The target was a phage-related protein from Bartonella, possibly a single domain of it: MPSKIPWTRLDASEWMNEVSYLSPTEKCIYVMLWFQMLYTGEPLVSDLKALALYVGYPVKTFIKALDLLLLKNKMIILEDGRLWNLDVESELNESKEKSEAASKAANSRWHKKVKMTLII

The starting binder was a 119-residue nanobody: QVQLVESGGGLVQAGGSLRLSCGASGTGIRVLTWGWYRQASGKQRELVASIDTEGDTIYADSVKGRFTISRDNAKNTVYLQMNSLKPEDTAVYYCKANVIRRNRLGPYWGQGTQVTVSS

Predicted complex (target, then binder):
């Protein structure tokens, strides 16, 4: 089951720098695709009409923006034809690592507590 | 099924010129942005030049003024005119196209063509 991330923390300076050259329409389309991938934890099926409907733009406008995003490596296409984003992948991996570390630390603390109680 | 076929690579002396071509074939295809990329031995692949559907171009700083990208939409073909070649331009050159077919967008890559510039 792919992980679902209902929220994320953004570095405002990094985001502003990385998207500053995009038009307002391109920014909107990029952010909507970015959040969809983060939300589902999965690459997007490249159904152009469906994606255009999702982001709220005419298909021609969406295609032009996506073409630019692919050129700039803000989006990539996987071998199976699905759309992806490497920053989203990093966010998902980072969240998984933090969750695993927190679970490991909590489990270790619980075992230590149980062991001390039994001594008493 | 979409295919990209490259031609025009080879060995050339410094200061010389080459012209690369790449054609896209397939039923019901619409080619959007074309790109030329290169990869020198031991280095990462880098964008050399791109041209969109409106004819707007982008060039790597290292090739500005020497290389020219152009497209022929009737032939679904992209060209890279490479002038004033330097040994540093030696690399495998790849064409890439963003292609729409059956409501799907996919990048397609050529197999690459070797360009070798001798001093």
């Amino acid at each position: 089951m792919p992980s679902k991330i209902p929220w994320t923390r953004l570095d405002a300076s990094e985001w502003m720098n990385e998207v500053s050259y995009l038009s307002p329409t391109e920014k909107c389309i990029y952010v909507m695709l970015w959040f969809q991938m983060l939300y589902t934890g999965e690459p997007l099926v490249s159904d152009l009409k469906a994606l255009a409907l999702y982001v709220g733009y005419p298909v021609k406008t969406f295609i032009k923006a996506l073409d630019l995003l692919l050129l700039k490596n803000k989006m990539i296409i996987l071998e199976d034809g699905r759309l992806w984003n490497l920053d989203v992948e990093s966010e998902l991996n980072e969240s998984k690592e933090k969750s695993e570390a927190a679970s490991k630390a909590a489990n270790s603390r619980w075992h230590k507590k149980v062991k001390m109680t039994l001594i008493i | 099924q979409v295919q990209l076929v490259e031609s025009g690579g080879g060995l050339v002396q410094a200061g010389g010129s080459l012209r690369l071509s790449c054609g896209a074939s397939g039923t019901g295809i619409r080619v959007l942005t074309w790109g030329w990329y290169r990869q020198a031995s031991g280095k990462q692949r880098e964008l050399v030049a791109s041209i969109d559907t409106e004819g707007d171009t982008i060039y790597a700083d290292s090739v500005k003024g020497r290389f020219t990208i152009s497209r022929d939409n009737a032939k679904n073909t992209v060209y890279l005119q490479m002038n004033s070649l330097k040994p540093e331009d030696t690399a495998v050159y790849y064409c890439k196209a963003n292609v729409i077919r059956r409501n799907r967008l996919g990048p397609y890559w050529g197999q690459g063509t070797q360009v070798t510039v001798s001093s």

The site comprised the target's loop residues V45, S46 and D47, helical residues L48, I63, K64, L66, D67, L68, L70 and L71, and strand residues I77 and G81. It was largely hydrophobic, with a few charges among the aliphatic side chains. Numbering runs sequentially along each chain, without an antibody scheme. Every structure here was modeled and every binding effect predicted, with nothing measured. Each mutant was compared with the parent, the best design up to that point.

## Mutant 1

Modeling suggested that, upon N103->G, the binder lost affinity. In CDR3, N103 had hydrogen-bonded to target D47 and the backbone of L48 and K49, and packed against the latter two. Glycine only grazed the target, and the binder's R104 also lost its packing on D47. Removing the side chain apparently loosened this part of the loop.

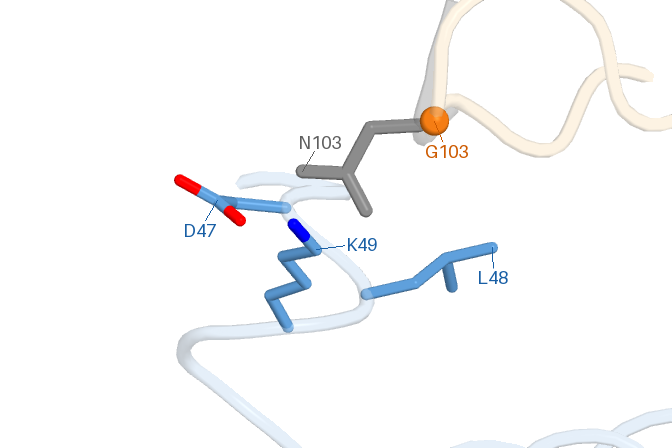
N103->G near target D47, L48 and K49, with the old side chain gray, the new one orange and target residues blue. Only one of the repeated predictions is pictured each time, with dashes for its possible hydrogen bonds; the discussion ignores those that don't recur across predictions.

## Mutant 2

For I100->F, the predicted verdict was neutral. Either CDR3 side chain packed against target L48 and I63, and nearby contacts shifted only modestly. This hydrophobic patch seemed to accept an aromatic ring without rewarding it.

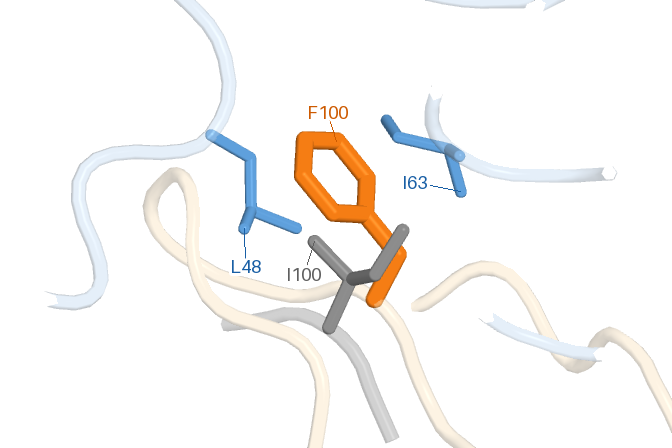
I100->F beside target L48 and I63.

## Mutant 3

L32->F + I58->P was classified, by prediction, as strongly affinity-reducing. L32 in CDR1 had rested on target I63 and D67, and I58 in CDR2 on L71. The mutant had no reliable bound structure. The ring may have crowded the helix, or proline distorted the binder's backbone.

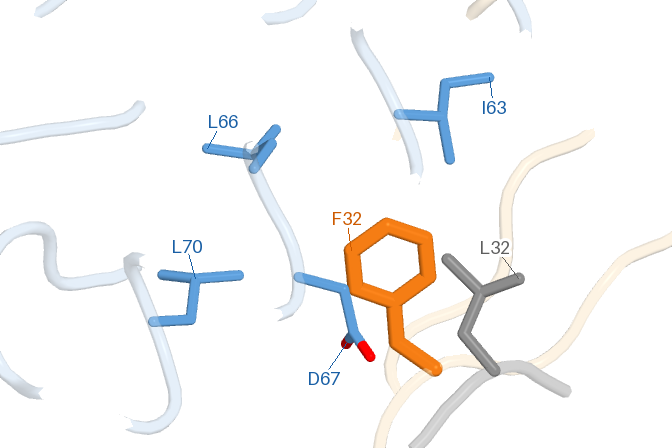
L32->F with target I63, L66, D67 and L70.

## Mutant 4

Under S50->Y + R104->M, interaction with the target was predicted to be heavily disfavored. The binder's S50 had grazed target L71, while R104 lay against D47. No dependable binding mode emerged, so contacts could not explain the loss, though tyrosine demands far more room than serine.

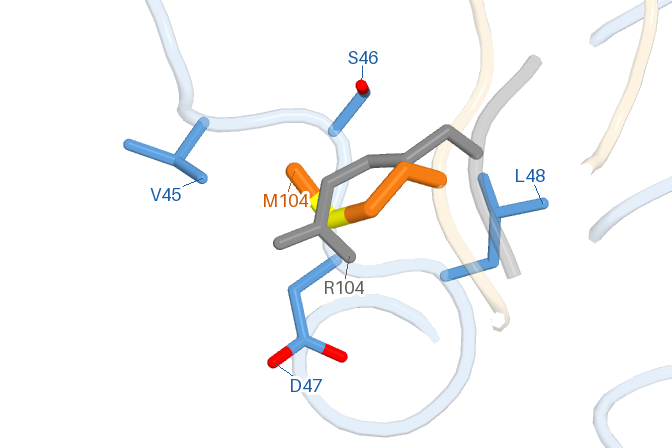
R104->M with target V45, S46, D47 and L48.

## Mutant 5

The expected effect of T33->A + I100->K + N103->S on affinity was very detrimental, and the model could not place the binder convincingly. The changes removed the hydroxyl of T33, a hydrogen-bond partner of target D67, put a charge where I100 had met target L48 and I63, and shortened the well-connected N103. Any of these could have contributed.

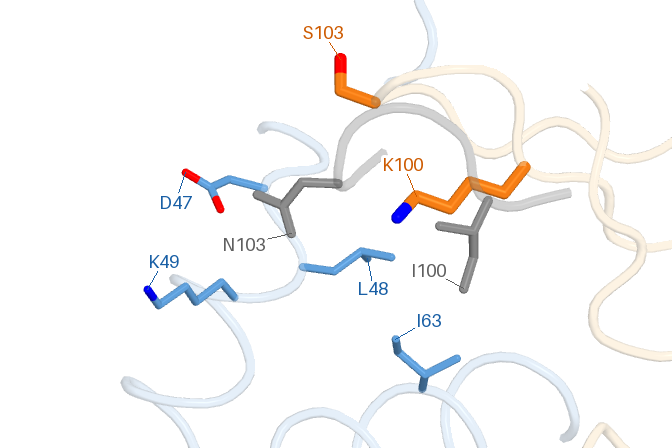
N103->S and I100->K with target D47, L48, K49 and I63.

## Mutant 6

With L32->S, the binder was predicted to bind more loosely. Serine hydrogen-bonded to target D67 but gave up leucine's packing on I63 and D67, and the binder's T33 lost its backbone bond to D67. The new polar contact seemed poor compensation.

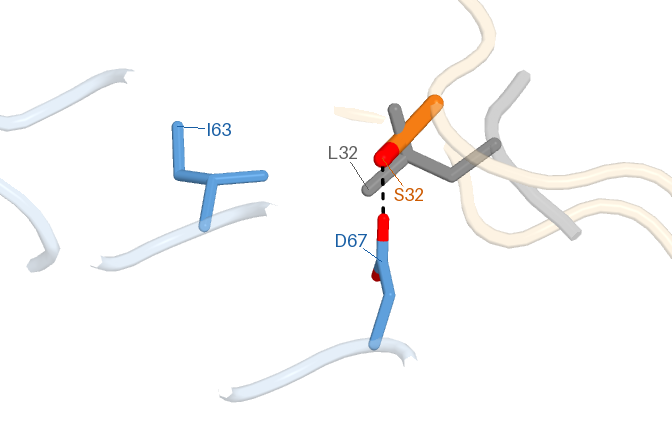
L32->S beside target I63 and D67.

## Mutant 7

Modeling suggested that, upon I58->V + N98->Y + N103->G, the binder gained affinity, and this mutant became the parent. V58 still touched target L71. In CDR3, N98 had scarcely reached the target, whereas tyrosine packed on L70 and I77. The binder's T33 and T53 each added a hydrogen bond to target D67, although its D52 now sat near that like charge.

G103 again shed asparagine's contacts. Since that change had hurt alone, the others probably outweighed it. Tyrosine covering hydrophobic surface was the likeliest reason, but it was not tested separately.

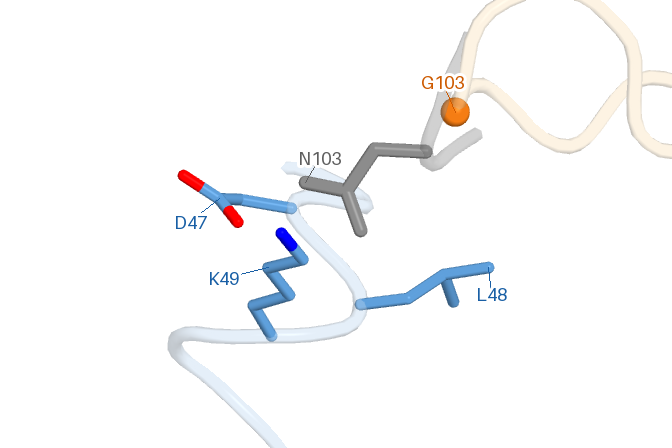
N103->G with target D47, L48 and K49.

## Mutant 8

For R104->Y, the predicted verdict was a gain, and the change was carried forward. In this parent, arginine only brushed target V45, S46 and D47. Tyrosine packed against all three, and the binder's G103 formed a backbone-to-backbone hydrogen bond with target L48. A flat, rigid ring apparently seated the loop better than a flexible cation, even beside an aspartate.

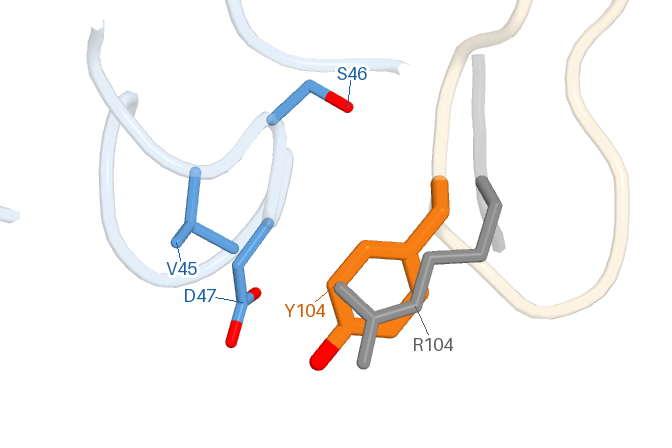
R104->Y against target V45, S46 and D47.

## Mutant 9

V99->I was classified as affinity-neutral in the model. Neither residue at this CDR3 position kept steady contact with the target, which may explain the indifference. The binder's L105 gained packing on target L66 without evident benefit.

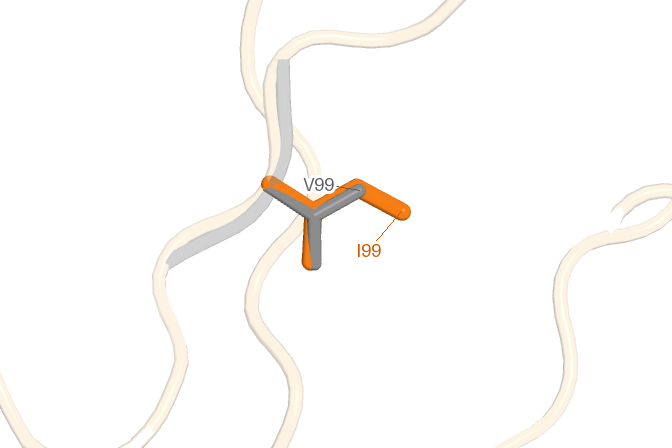
V99->I, with no target residue close enough to draw.

## Mutant 10

Under V58->M + L105->I, binding was predicted to be strongly disfavored. Methionine reached beyond target L71 to K72. At CDR3 position 105, isoleucine packed on target L48 and L66 but lost leucine's contact with I77 and its backbone hydrogen bond to S46. The binder's T33 also lost a bond to target D67. Despite some new contacts elsewhere, the binder seemed to have shifted off useful anchors.

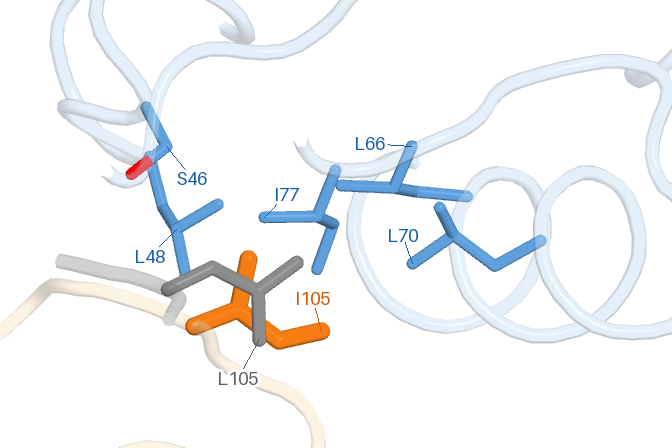
L105->I among target S46, L48, L66, L70 and I77.

## Mutant 11

No effect on affinity was expected from D52->E + L105->I. In CDR2, glutamate added packing on target L68 but remained near the negative D67, while the binder's E54 formed a salt bridge with target K64. This time I105 kept both the bond to target S46 and the contact with I77. Isoleucine could therefore be accommodated, casting suspicion on methionine, or the pairing, in mutant 10.

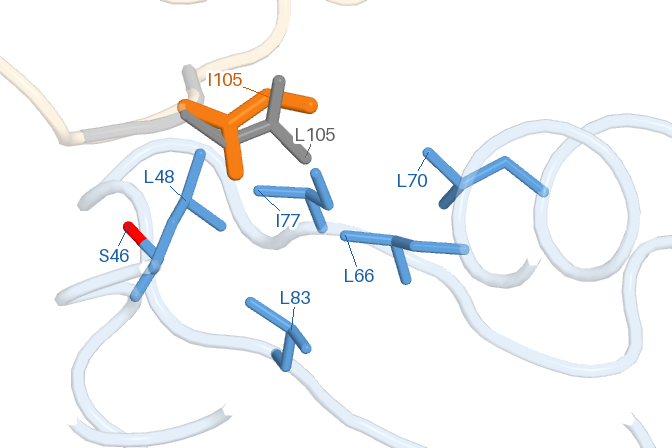
L105->I with target S46, L48, L66, L70, I77 and L83.

## Mutant 12

With R30->K + I51->F, the binder was predicted to bind far more loosely and had no trustworthy pose. R30 in CDR1 and I51 in CDR2 had only skimmed target I63 and L71, respectively, so contacts explained little. Position 51 usually faces a nanobody's core, where phenylalanine may have been too bulky.

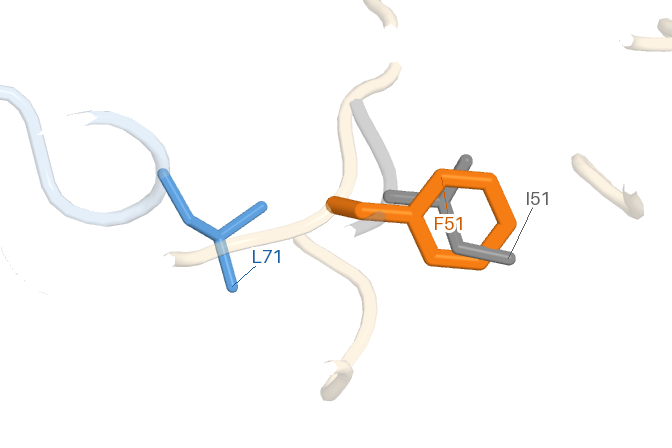
I51->F laid onto the parent's pose, near target L71.

## Mutant 13

Modeling suggested that, upon L105->S, the binder lost much of its affinity, leaving no credible complex. Leucine had packed on target I77 while its backbone bonded to S46. Serine has the same backbone groups, so the loss implied that a sizable hydrophobic side chain was needed to hold them in place.

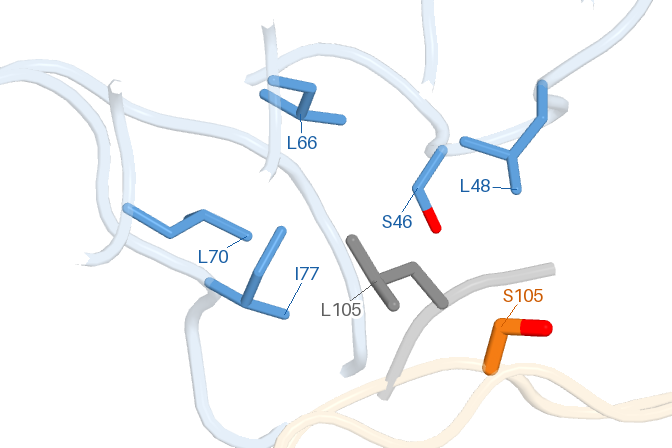
L105->S laid onto the parent's pose, among target S46, L48, L66, L70 and I77.

## Mutant 14

For L32->K + T53->N + L105->N, the predicted verdict was a large loss, with no settled binding mode. Two binder leucines facing target I63 and I77 became charged or polar, and T53 in CDR2, hydrogen-bonded to target D67, was replaced. Blame could not be divided, but the result agreed with the serine changes at 32 and 105.

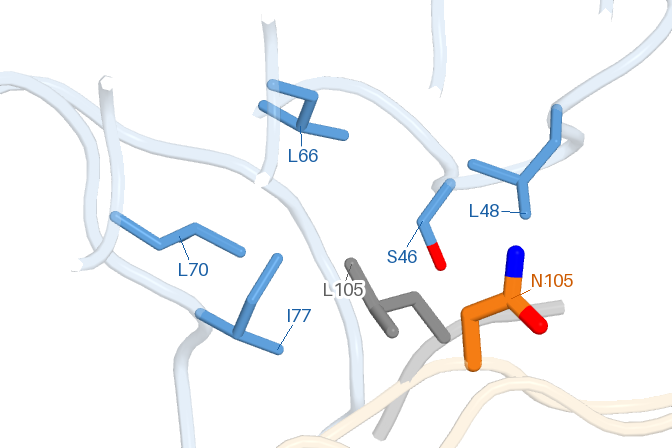
L105->N laid onto the parent's pose, among target S46, L48, L66, L70 and I77.

## Mutant 15

S50->G + V58->L + Y104->Q was classified, by prediction, as strongly affinity-reducing. G50, like serine, hardly met target L71, and L58 lost valine's firm contact there. Q104 merely grazed target S46, and the backbone bonds from the binder's G103 and L105 to target L48 and S46 disappeared. This fitted a role for tyrosine in steadying CDR3, though the weaker packing at 58 may also have mattered.

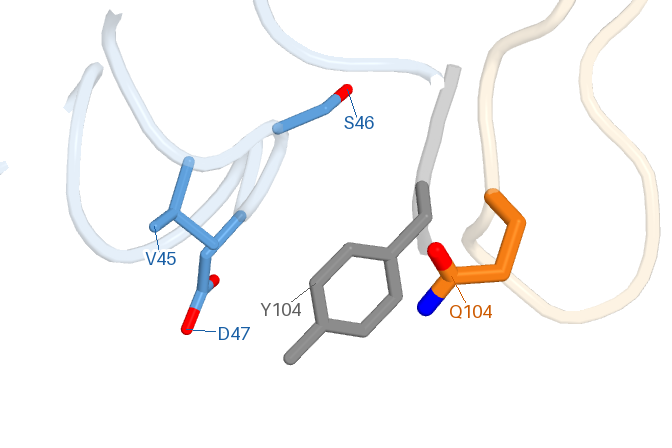
Y104->Q beside target V45, S46 and D47.

## Mutant 16

Under T33->I + Y98->L + I100->L, the interaction was predicted to be greatly disfavored, and no reliable pose was found. Isoleucine lacked the hydroxyl that T33 had offered target D67. The leucines altered the shapes presented to target L70 and I77, and to L48 and I63. Hydrophobicity alone seemed insufficient.

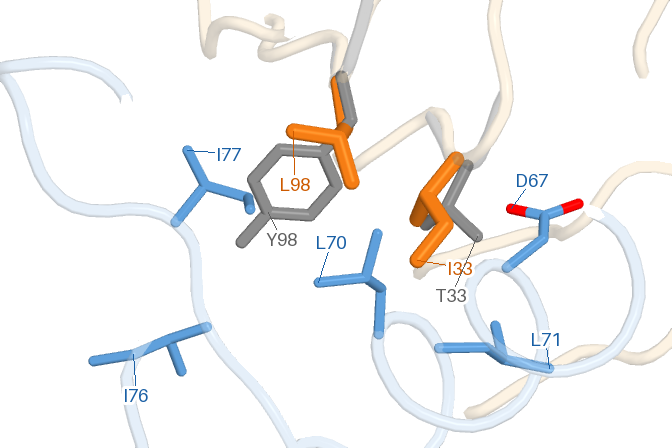
T33->I and Y98->L laid onto the parent's pose, with target D67, L70, L71, I76 and I77.

## Mutant 17

The expected effect of D52->S + Y98->Q + Y104->R was highly detrimental. S52 removed the like-charge pairing with target D67, and Q98 still reached L70 and I77, though with a polar group. R104 packed only on target D47, and the binder's L32 lost contact with D67. Arginine had already proved inferior to tyrosine at 104, so losing the rings plausibly outweighed any electrostatic relief.

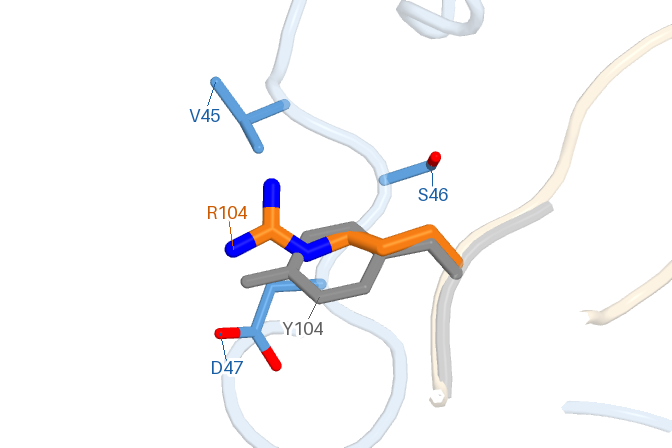
Y104->R beside target V45, S46 and D47.

## Mutant 18

With R30->G + D56->E, the binder was predicted to bind as before. Glycine gave up a faint contact with target I63, while the longer glutamate in CDR2 packed on L68. Both positions appeared peripheral.

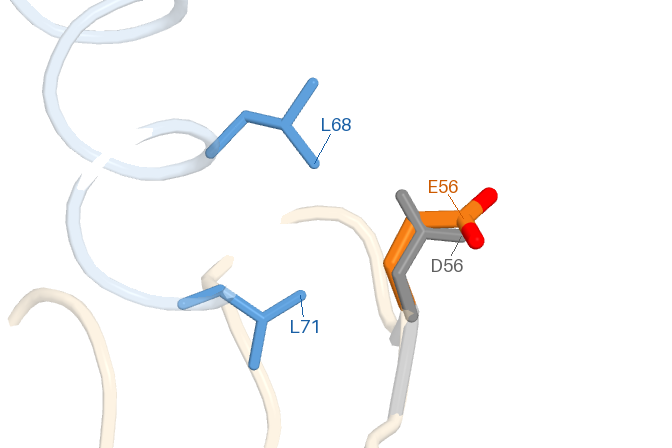
D56->E near target L68 and L71.

## Mutant 19

Modeling suggested that, upon D52->A + P107->A, the binder gained affinity, and both changes were kept. A52 retained packing on target L71 without placing a negative charge beside D67. In CDR3, A107 still touched target I77 but no longer L78. The binder's E54 formed a salt bridge with target K64, while its D56 and L105 gained packing on L68 and L66, respectively. Relief of charge repulsion was a plausible cause, but neither change was tested alone.

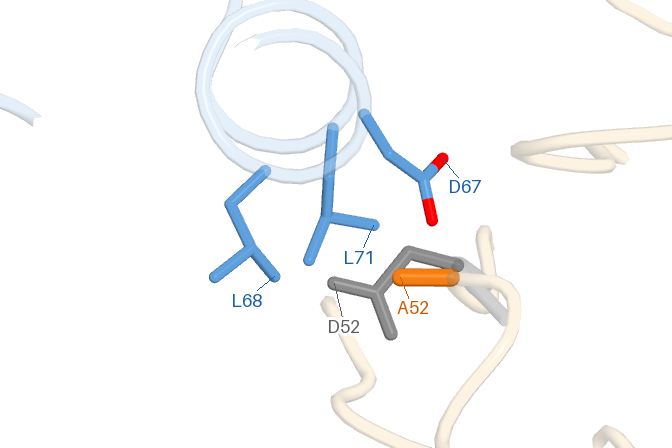
D52->A with target D67, L68 and L71.

## What the predictions favor

The best design was mutant 19, carrying D52->A + I58->V + N98->Y + N103->G + R104->Y + P107->A. It was predicted to bind far better than the starting nanobody, through a confidently modeled interface.

Its sequence was: QVQLVESGGGLVQAGGSLRLSCGASGTGIRVLTWGWYRQASGKQRELVASIATEGDTVYADSVKGRFTISRDNAKNTVYLQMNSLKPEDTAVYYCKAYVIRRGYLGAYWGQGTQVTVSS

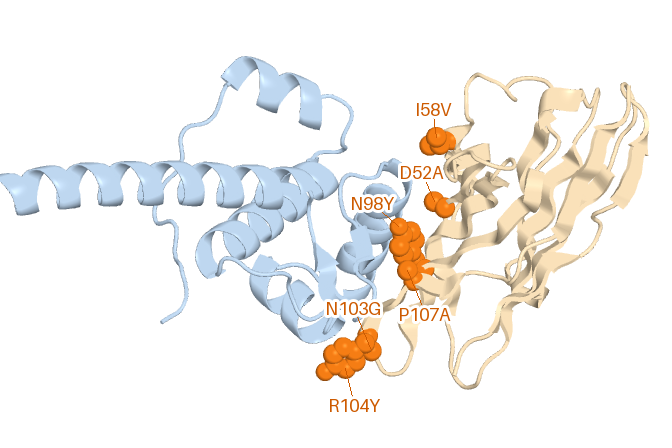
The final complex, with the target pale blue, the binder pale orange and side chains differing from the start as orange spheres.

Along the target's helix, the predictions favored binder threonines at 33 and 53 hydrogen-bonding to D67, with a small, uncharged residue nearby at 52. The binder's L32 covered target I63, V58 met L71, and E54 paired with K64.

In CDR3, they favored tyrosine at 104 against target V45, S46 and D47, and probably at 98 over L70 and I77. Position 100 accepted isoleucine or phenylalanine. Position 105 needed a branched hydrophobic side chain, with its backbone bonded to target S46. G103 bonded to the backbone of target L48, but glycine there had been a liability on its own.

The clearest things to avoid were small polar replacements for the binder's L32 and L105, and giving up Y104. Evidence from combined changes also argued, less firmly, against losing the hydroxyl at 33, adding bulk at 50 or 51, placing a long side chain at 58, or leaving a negative charge at 52 beside target D67.